# Interface substitutions in a minibinder for ribonuclease VapC

This site on ribonuclease VapC mixes nonpolar leucine and methionine side chains with arginines and acidic residues on a mostly helical surface. A binder has to cover nonpolar groups while leaving the nearby charges either paired or in water.

Target sequence: MTVAYLDSSAFAKLYLDEPGREAVEALVGETGRVAACAIAYAEVRGVLARYLHQGRLTEEEYEGANEAFEADWGTTNVVDLTPALLRLAGDLLRAHAELRAMDALHLAAALEVRMTEELRFLTFNLDLGQVAQALMPGAY

Starting binder: NSKEEFIELARELMRMVREKGGKDPEVRKIARELLELYRELDEEDEEEVYDVLSEVIIFMARN

Modelled complex:
């Protein structure tokens, strides 16, 4: 069975009325299974909070988005930040200077899931997407 | 010794990947066993274990 790995840019789309939401919803609907790195929790919560502070979400919309995210997170295959994952992320940064640290953690997490699962990888970060497509042909 | 078991299983897994590819169901079964053993390992000589796991992950991604 195939799992959809979402980085935070993709995951957050599920709760926002923005371009890209339908693509994320379609992929999740196809796979029925989602994986993400543990850092995505804080990153998605951060996106929602930022939208609230900017007035792009009302308080009611923010609370609803948080509730939906919490429910989805409860069924997500979460990749923990282990020492091995951190070292792999460091090696990826060494090899791919265009990546930022959080991008490398997402990529490392996706590679770990791919050891045991067919993986589809979705991000809206262009640098991360390019590296992921090179390392995981057919997954992007 | 649990560390030695992990390292030997990792080496076996990489040999199997070379023969059968990383997507082979038998290879993935061994990959799950490796990850389970990794979770049971508990700290000492952890650097070597982490380096080996990272190597396996990259090797499987390339094959």
């Amino acid at each position: 069975m195939t799992v959809a790995y979402l980085d935070s840019s993709a995951f957050a789309k599920l709760y926002l009325d923005e371009p890209g939401r339908e693509a994320v919803e379609a992929l999740v609907g196809e796979t029925g299974r989602v994986a993400a790195c543990a850092i995505a929790y804080a990153e998605v919560r951060g996106v929602l909070a930022r939208y609230l502070h900017q007035g792009r979400l009302t308080e009611e919309e923010y609370e609803g988005a948080n509730e939906a995210f919490e429910a989805d997170w409860g069924t997500t295959n979460v990749v923990d930040l282990t020492p091995a994952l951190l070292r792999l992320a460091g090696d990826l940064l060494r090899a791919h200077a265009e990546l930022r640290a959080m991008d490398a953690l997402h990529l490392a997490a996706a590679l770990e899931v791919r050891m045991t699962e067919e993986l589809r990888f979705l991000t809206f970060n262009l640098d991360l997407g390019q590296v992921a497509q090179a390392l995981m042909p057919g997954a992007y | 010794n649990s560390k030695e078991e992990f390292i030997e299983l990792a080496r076996e897994l990489m040999r199997m990947v070379r023969e059968k590819g990383g997507k082979d169901p038998e290879v993935r079964k061994i990959a799950r066993e490796l990850l389970e053993l990794y979770r049971e390992l508990d700290e000492e000589d952890e650097e070597e274990v982490y380096d080996v796991l990272s190597e396996v992950i990259i090797f499987m991604a390339r094959n």

All structures and binding effects here are computed, not measured. Each mutant is made from, and compared with, the template, meaning the best design so far. The binder has 63 residues, and every target residue named below is numbered above 80.

## E47→D

Binder E47, on helix 3, rests against target R87 and forms a salt bridge with it. Swapping in E47→D is predicted to leave an about equally good binder, so the template keeps E47. The shorter aspartate loses the packing but retains the bridge, suggesting that either acid serves.

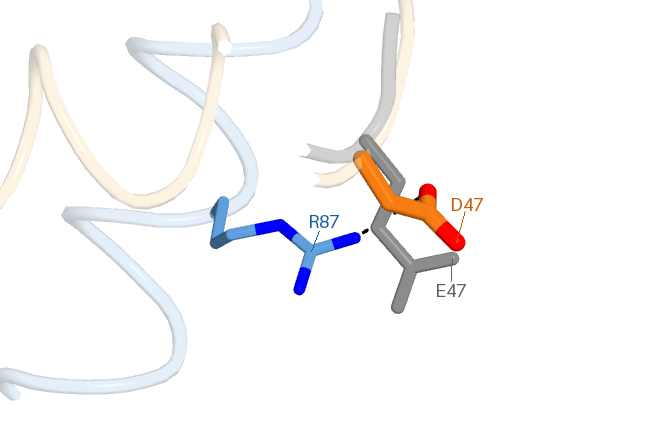
E47→D beside target R87, with the old side chain gray, the new one orange and the target's residues blue. These views use one predicted model apiece and draw its polar contacts as dashes; some don't hold up in repeat predictions, and the text doesn't count them.

## S54→K

Binder S54, on helix 3, lies against target L88. S54→K is a probable improvement in binding, and this mutant becomes the template. Lysine keeps the L88 contact and reaches D91 for a salt bridge, which likely explains the gain. Binder Y50 also gains hydrogen bonds to D91 and the backbone of R87 and L88, while the D51–R87 bridge and some packing on P83 and A84 disappear.

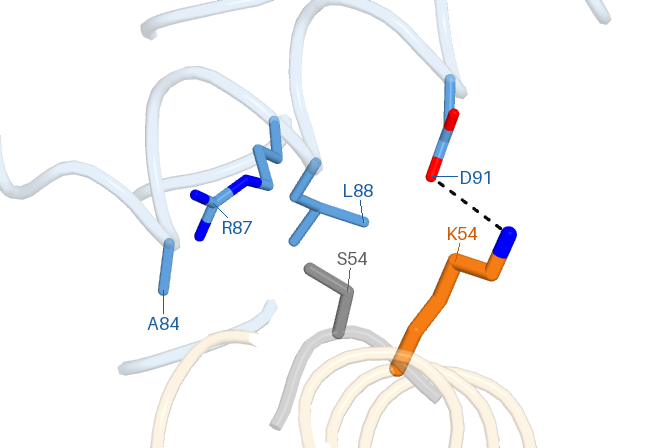
S54→K with target A84, R87, L88 and D91.

## R62→V

Binder R62, at the end of helix 3, grazes target L135 and P137. Placed in the template, R62→V leaves predicted binding about where it was and is not kept. Valine settles against L135 and binder R28 gains a hydrogen bond to the E117 backbone, apparently for little net benefit.

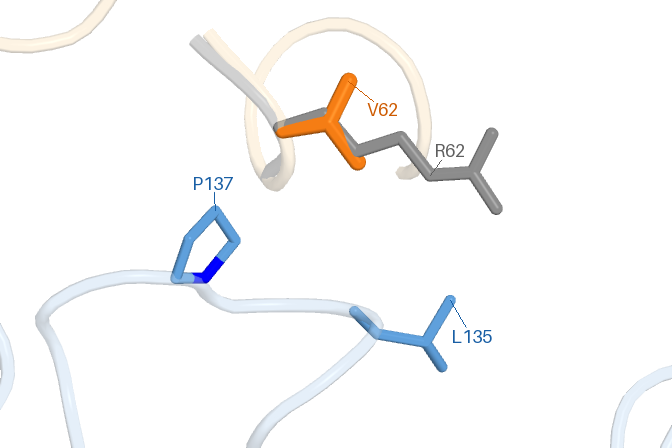
R62→V with target L135 and P137.

## R32→P, L34→R and R62→N

On helix 2, binder R32 contacts target T116 and hydrogen-bonds to its backbone, while L34 brushes M115. R62 skims L135 and P137. The predicted effect of R32→P, L34→R and R62→N on binding is strongly negative, and the template stands. No reliable bound structure emerges. Proline may disrupt helix 2, though its effect is not isolated.

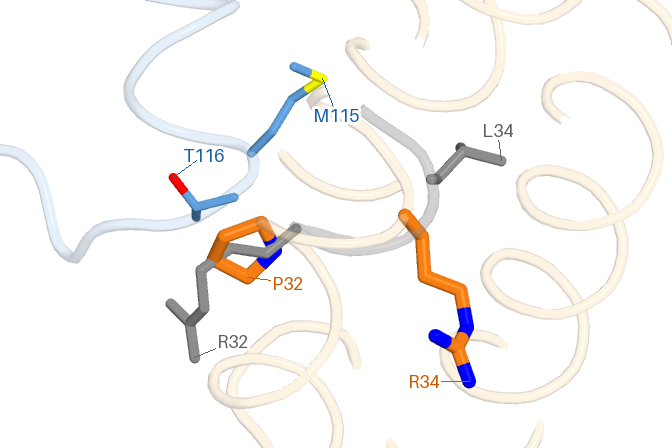
R32→P and L34→R with target M115 and T116.

## R28→Q, L35→Q and Y38→V

Along helix 2, binder R28 lies across target T116, E117 and E118, pairing with the charge of E118. L35 meets M115, and Y38 meets A84. For this binder, combining R28→Q, L35→Q and Y38→V greatly hinders predicted binding, so none is kept. The mutant's placement is uncertain, but poorer nonpolar coverage of M115 and A84 is a plausible cause.

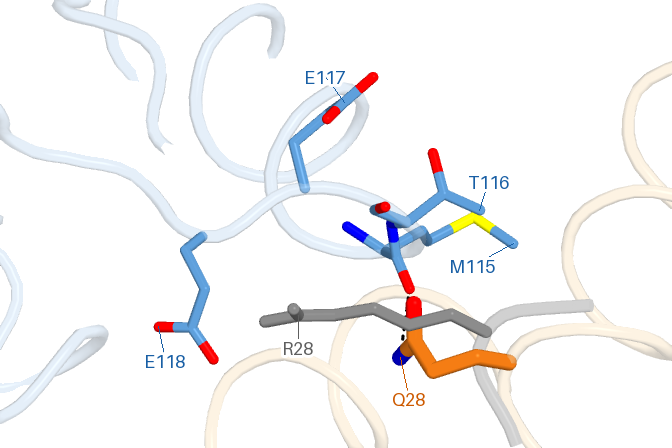
R28→Q with target M115, T116, E117 and E118.

## R28→A

R28→A alone removes the binder arginine that spans target T116 to E118. With this variant, the binder is expected to bind much as before, and the template is unchanged. Alanine only grazes T116. Binder K23 loses its E118 packing, R32 and Y50 lose hydrogen bonds, and V56 gains contact with M115. The R28 salt bridge thus seems dispensable, which points toward positions 35 and 38 in the preceding mutant.

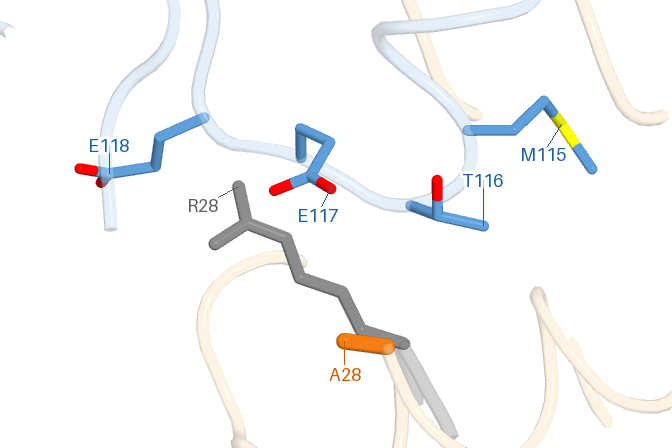
R28→A with target M115, T116, E117 and E118.

## Y50→D and L53→F

On helix 3, binder Y50 covers target A84, R87 and L88, hydrogen-bonding to the backbone and to D91. L53 lightly touches A84. Swapping in Y50→D and L53→F is predicted to leave a much weaker binder, and both are dropped. D50 forms a salt bridge with R87, and F53 meets M115 as binder L35 loses it. The new ion pair probably cannot replace tyrosine's ring and hydrogen bonds, although F53 may share the blame.

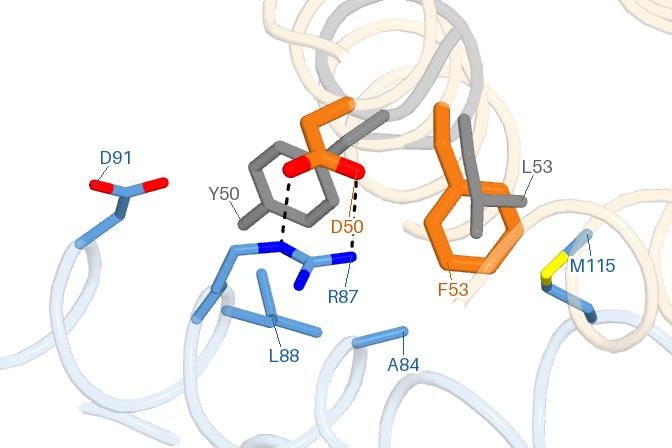
Y50→D and L53→F with target A84, R87, L88, D91 and M115.

## L53→E

L53→E replaces the binder leucine that just reaches target A84. It is a probable large impairment of binding, so L53 stays. Glutamate merely brushes M115, and binder K23 loses its packing against E118. These small changes do not explain the drop, which may reflect an unpaired charge in nonpolar surroundings.

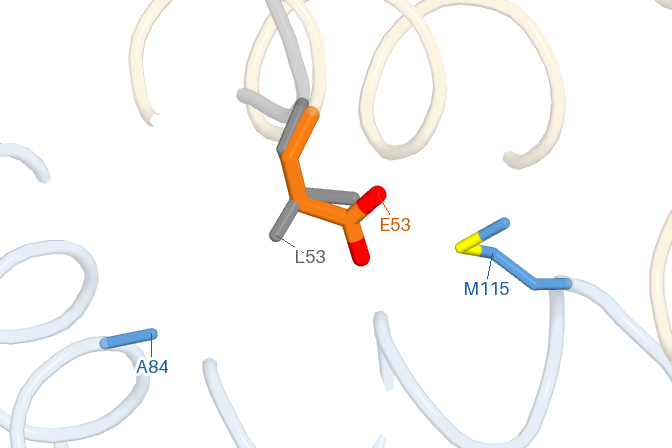
L53→E with target A84 and M115.

## L35→F, Y38→D and K54→H

Binder L35 contacts target M115, Y38 contacts A84, and K54 crosses L88 to pair with D91. Placed in the template, L35→F, Y38→D and K54→H shift predicted binding very unfavorably and are discarded. The complex cannot be modelled with confidence. Histidine is shorter than lysine and mostly neutral, so it may forfeit the salt bridge, but either helix 2 change could also be responsible.

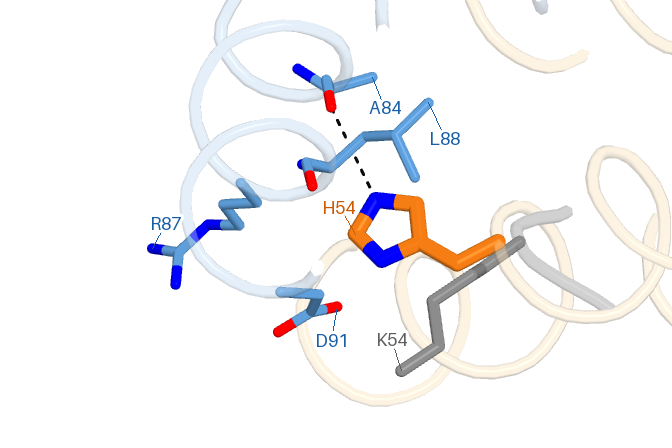
K54→H with target A84, R87, L88 and D91.

## A31→E, Y38→D and K54→Y

Binder A31, on helix 2, sits against target M115, with Y38 on A84 and K54 on L88 and D91. The computed effect of A31→E, Y38→D and K54→Y on binding is sharply negative, leaving the template in place. No dependable binding geometry results. Acids facing nonpolar residues and removal of D91's charged partner are both possible causes.

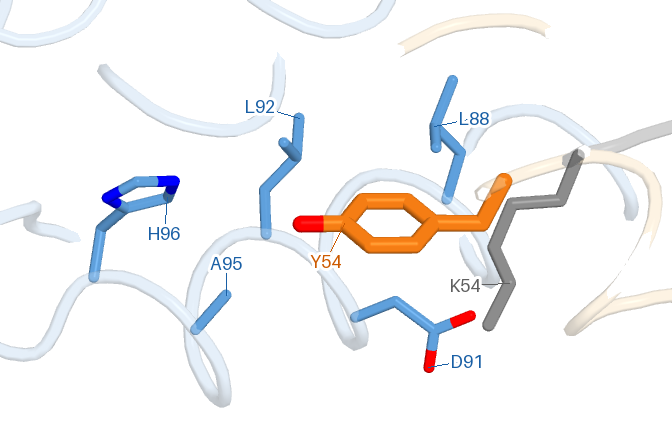
K54→Y with target L88, D91, L92, A95 and H96.

## K23→D, R28→L and A61→G

Binder K23, in a loop, and R28 both form salt bridges with target E118. On helix 3, the A61 backbone hydrogen-bonds to R114. For this binder, combining K23→D, R28→L and A61→G helps predicted binding, and the mutant becomes the template.

D23 pairs with R114 despite lying near the like charge of E118, L28 rests on T116 and E117, and G61 makes only glancing contacts. The binder's G22 backbone now hydrogen-bonds to R114, and its R62 backbone to that of L135. The new charge pairing and a closer approach allowed by glycine may both contribute.

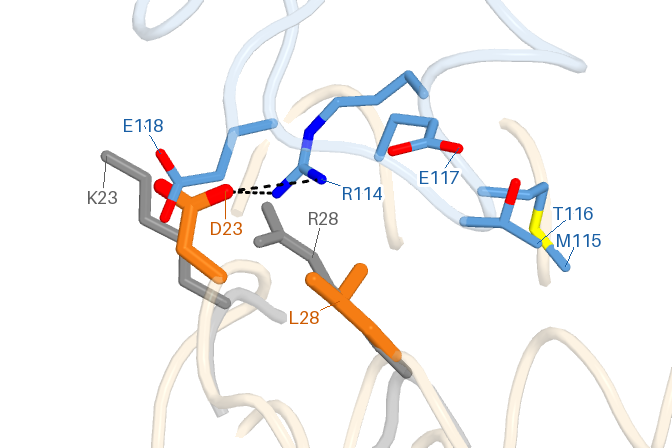
R28→L and K23→D with target R114, M115, T116, E117 and E118.

## E8→R, G22→A and G61→A

Binder E8, on helix 1, has no lasting target contact. The G22 backbone bonds to target R114, and G61 skims L111, R114 and L135 through P137. Once E8→R, G22→A and G61→A are introduced, the binder is expected to bind more loosely, so the template stands. A22 only brushes R114, A61 keeps the same light contacts, and R8 finds no partner. The G22–R114 and R62–L135 hydrogen bonds vanish, perhaps because they rely on glycine's flexibility or small size.

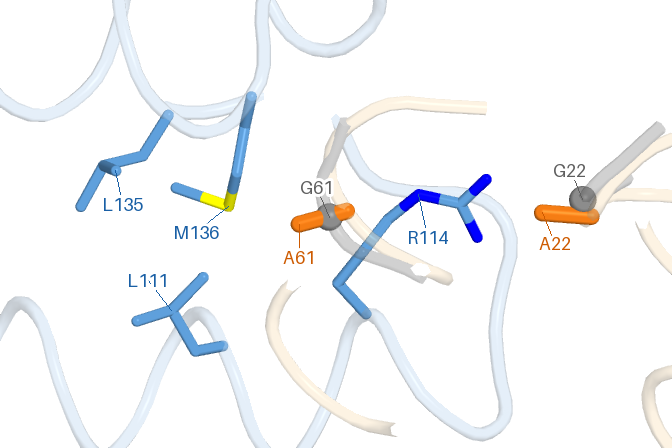
G61→A and G22→A with target L111, R114, L135 and M136.

## D23→K and G61→W

Binder D23 pairs with target R114, and G61 lies close to L111, R114 and L135. Swapping in D23→K and G61→W is predicted to give a far weaker binder, and neither is retained. The bound arrangement is uncertain. Since earlier templates tolerate K23, crowding by tryptophan is the likelier cause.

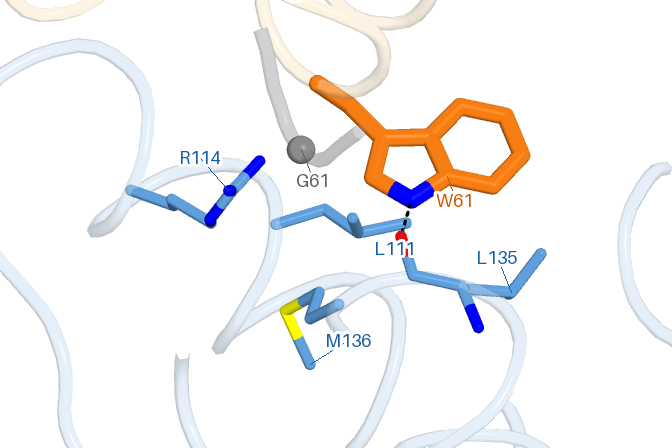
G61→W with target L111, R114, L135 and M136.

## E46→Q and I58→L

On helix 3, binder E46 makes no persistent target contact, and I58 grazes target L111. Together, E46→Q and I58→L are a probable improvement in binding, and both enter the template. Q46 remains off the interface and L58 still only grazes L111, so the contacts do not explain the gain.

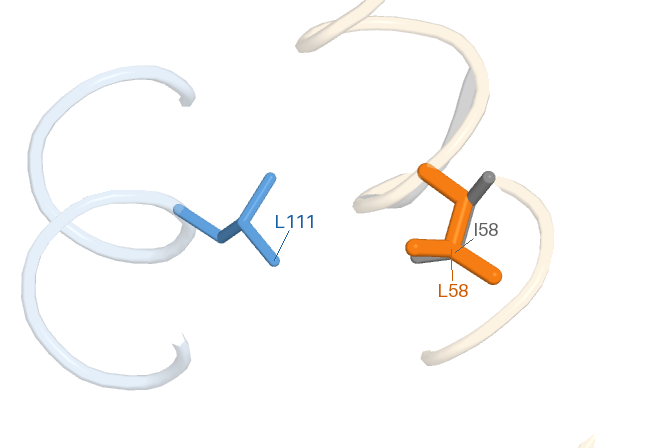
I58→L with target L111.

## R18→K, M60→L and G61→A

Binder R18, on helix 1, has no stable target partner. M60 leans on target M115, next to the lightly touching G61. Placed in the template, R18→K, M60→L and G61→A shift modelled binding unfavorably and are not kept. L60 retains M115 and its backbone bonds to R114, while K18 and A61 add no contacts. Binder L34 and L53 replace V56 against M115, and R32 pairs with E117. Yet the R62–L135 hydrogen bond is lost, as in the other G61→A mutant, making alanine a suspect without isolating it.

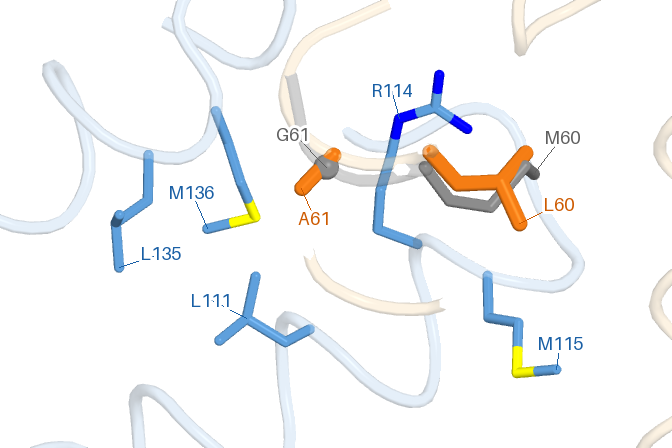
G61→A and M60→L with target L111, R114, M115, L135 and M136.

## A31→G and R39→D

On helix 2, binder A31 touches target M115, while R39 has no regular target contact. The predicted effect of A31→G and R39→D on binding is positive, and both are kept. G31 just brushes M115 and T116, D39 stays unengaged, and binder M60 gains packing against R114. Removing the methyl group may let the binder settle differently, but the charge reversal could also matter.

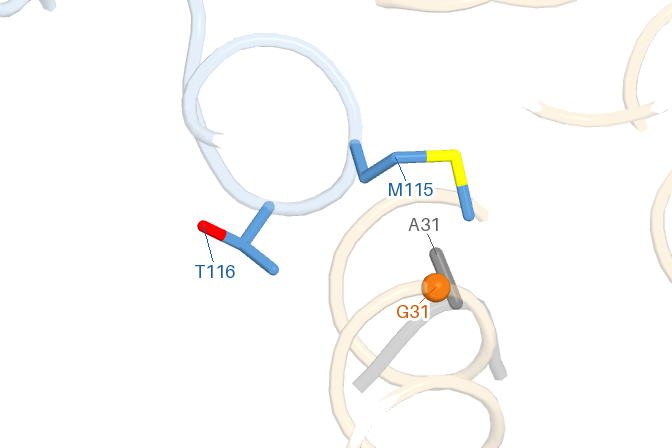
A31→G with target M115 and T116.

## The resulting design

The best design carries K23→D, R28→L, A31→G, R39→D, E46→Q, S54→K, I58→L and A61→G. It is predicted to bind far better than the starting binder, with a confidently modelled interface.

Final sequence: NSKEEFIELARELMRMVREKGGDDPEVLKIGRELLELYDELDEEDQEEVYDVLKEVILFMGRN

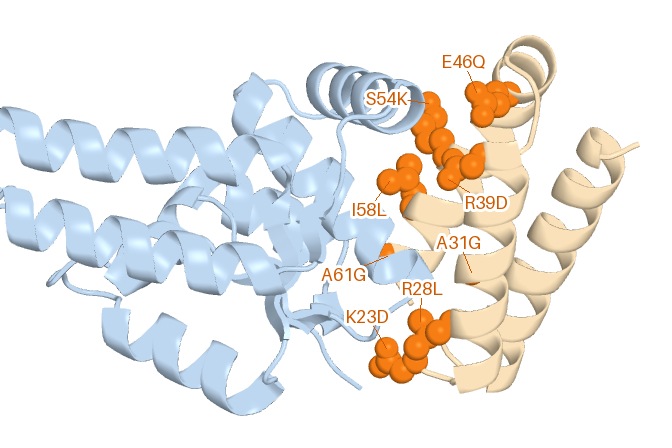
The final complex, with the target pale blue, the binder pale orange and side chains that differ from the start as orange spheres.

## What the predictions favor

The predictions favor nonpolar coverage of target M115 by binder L35, V56, I57 and M60, with I57 also reaching L88 and L111, and Y38 covering A84. Around this core, they favor complementary polar groups: either acid at 47 for R87, lysine at 54 and tyrosine at 50 for D91, and aspartate at 23 for R114. Binder L28 and R32 cover T116, though position 28 tolerates alanine. Glycines at 22 and 61 accompany backbone hydrogen bonds to R114 and L135, and a small residue appears to suit position 31.

The clearest thing to avoid is glutamate at 53. Evidence from combined substitutions also argues against polar or charged residues at 31, 35 and 38, proline within helix 2, replacing Y50 or K54, and enlarging G22 or G61.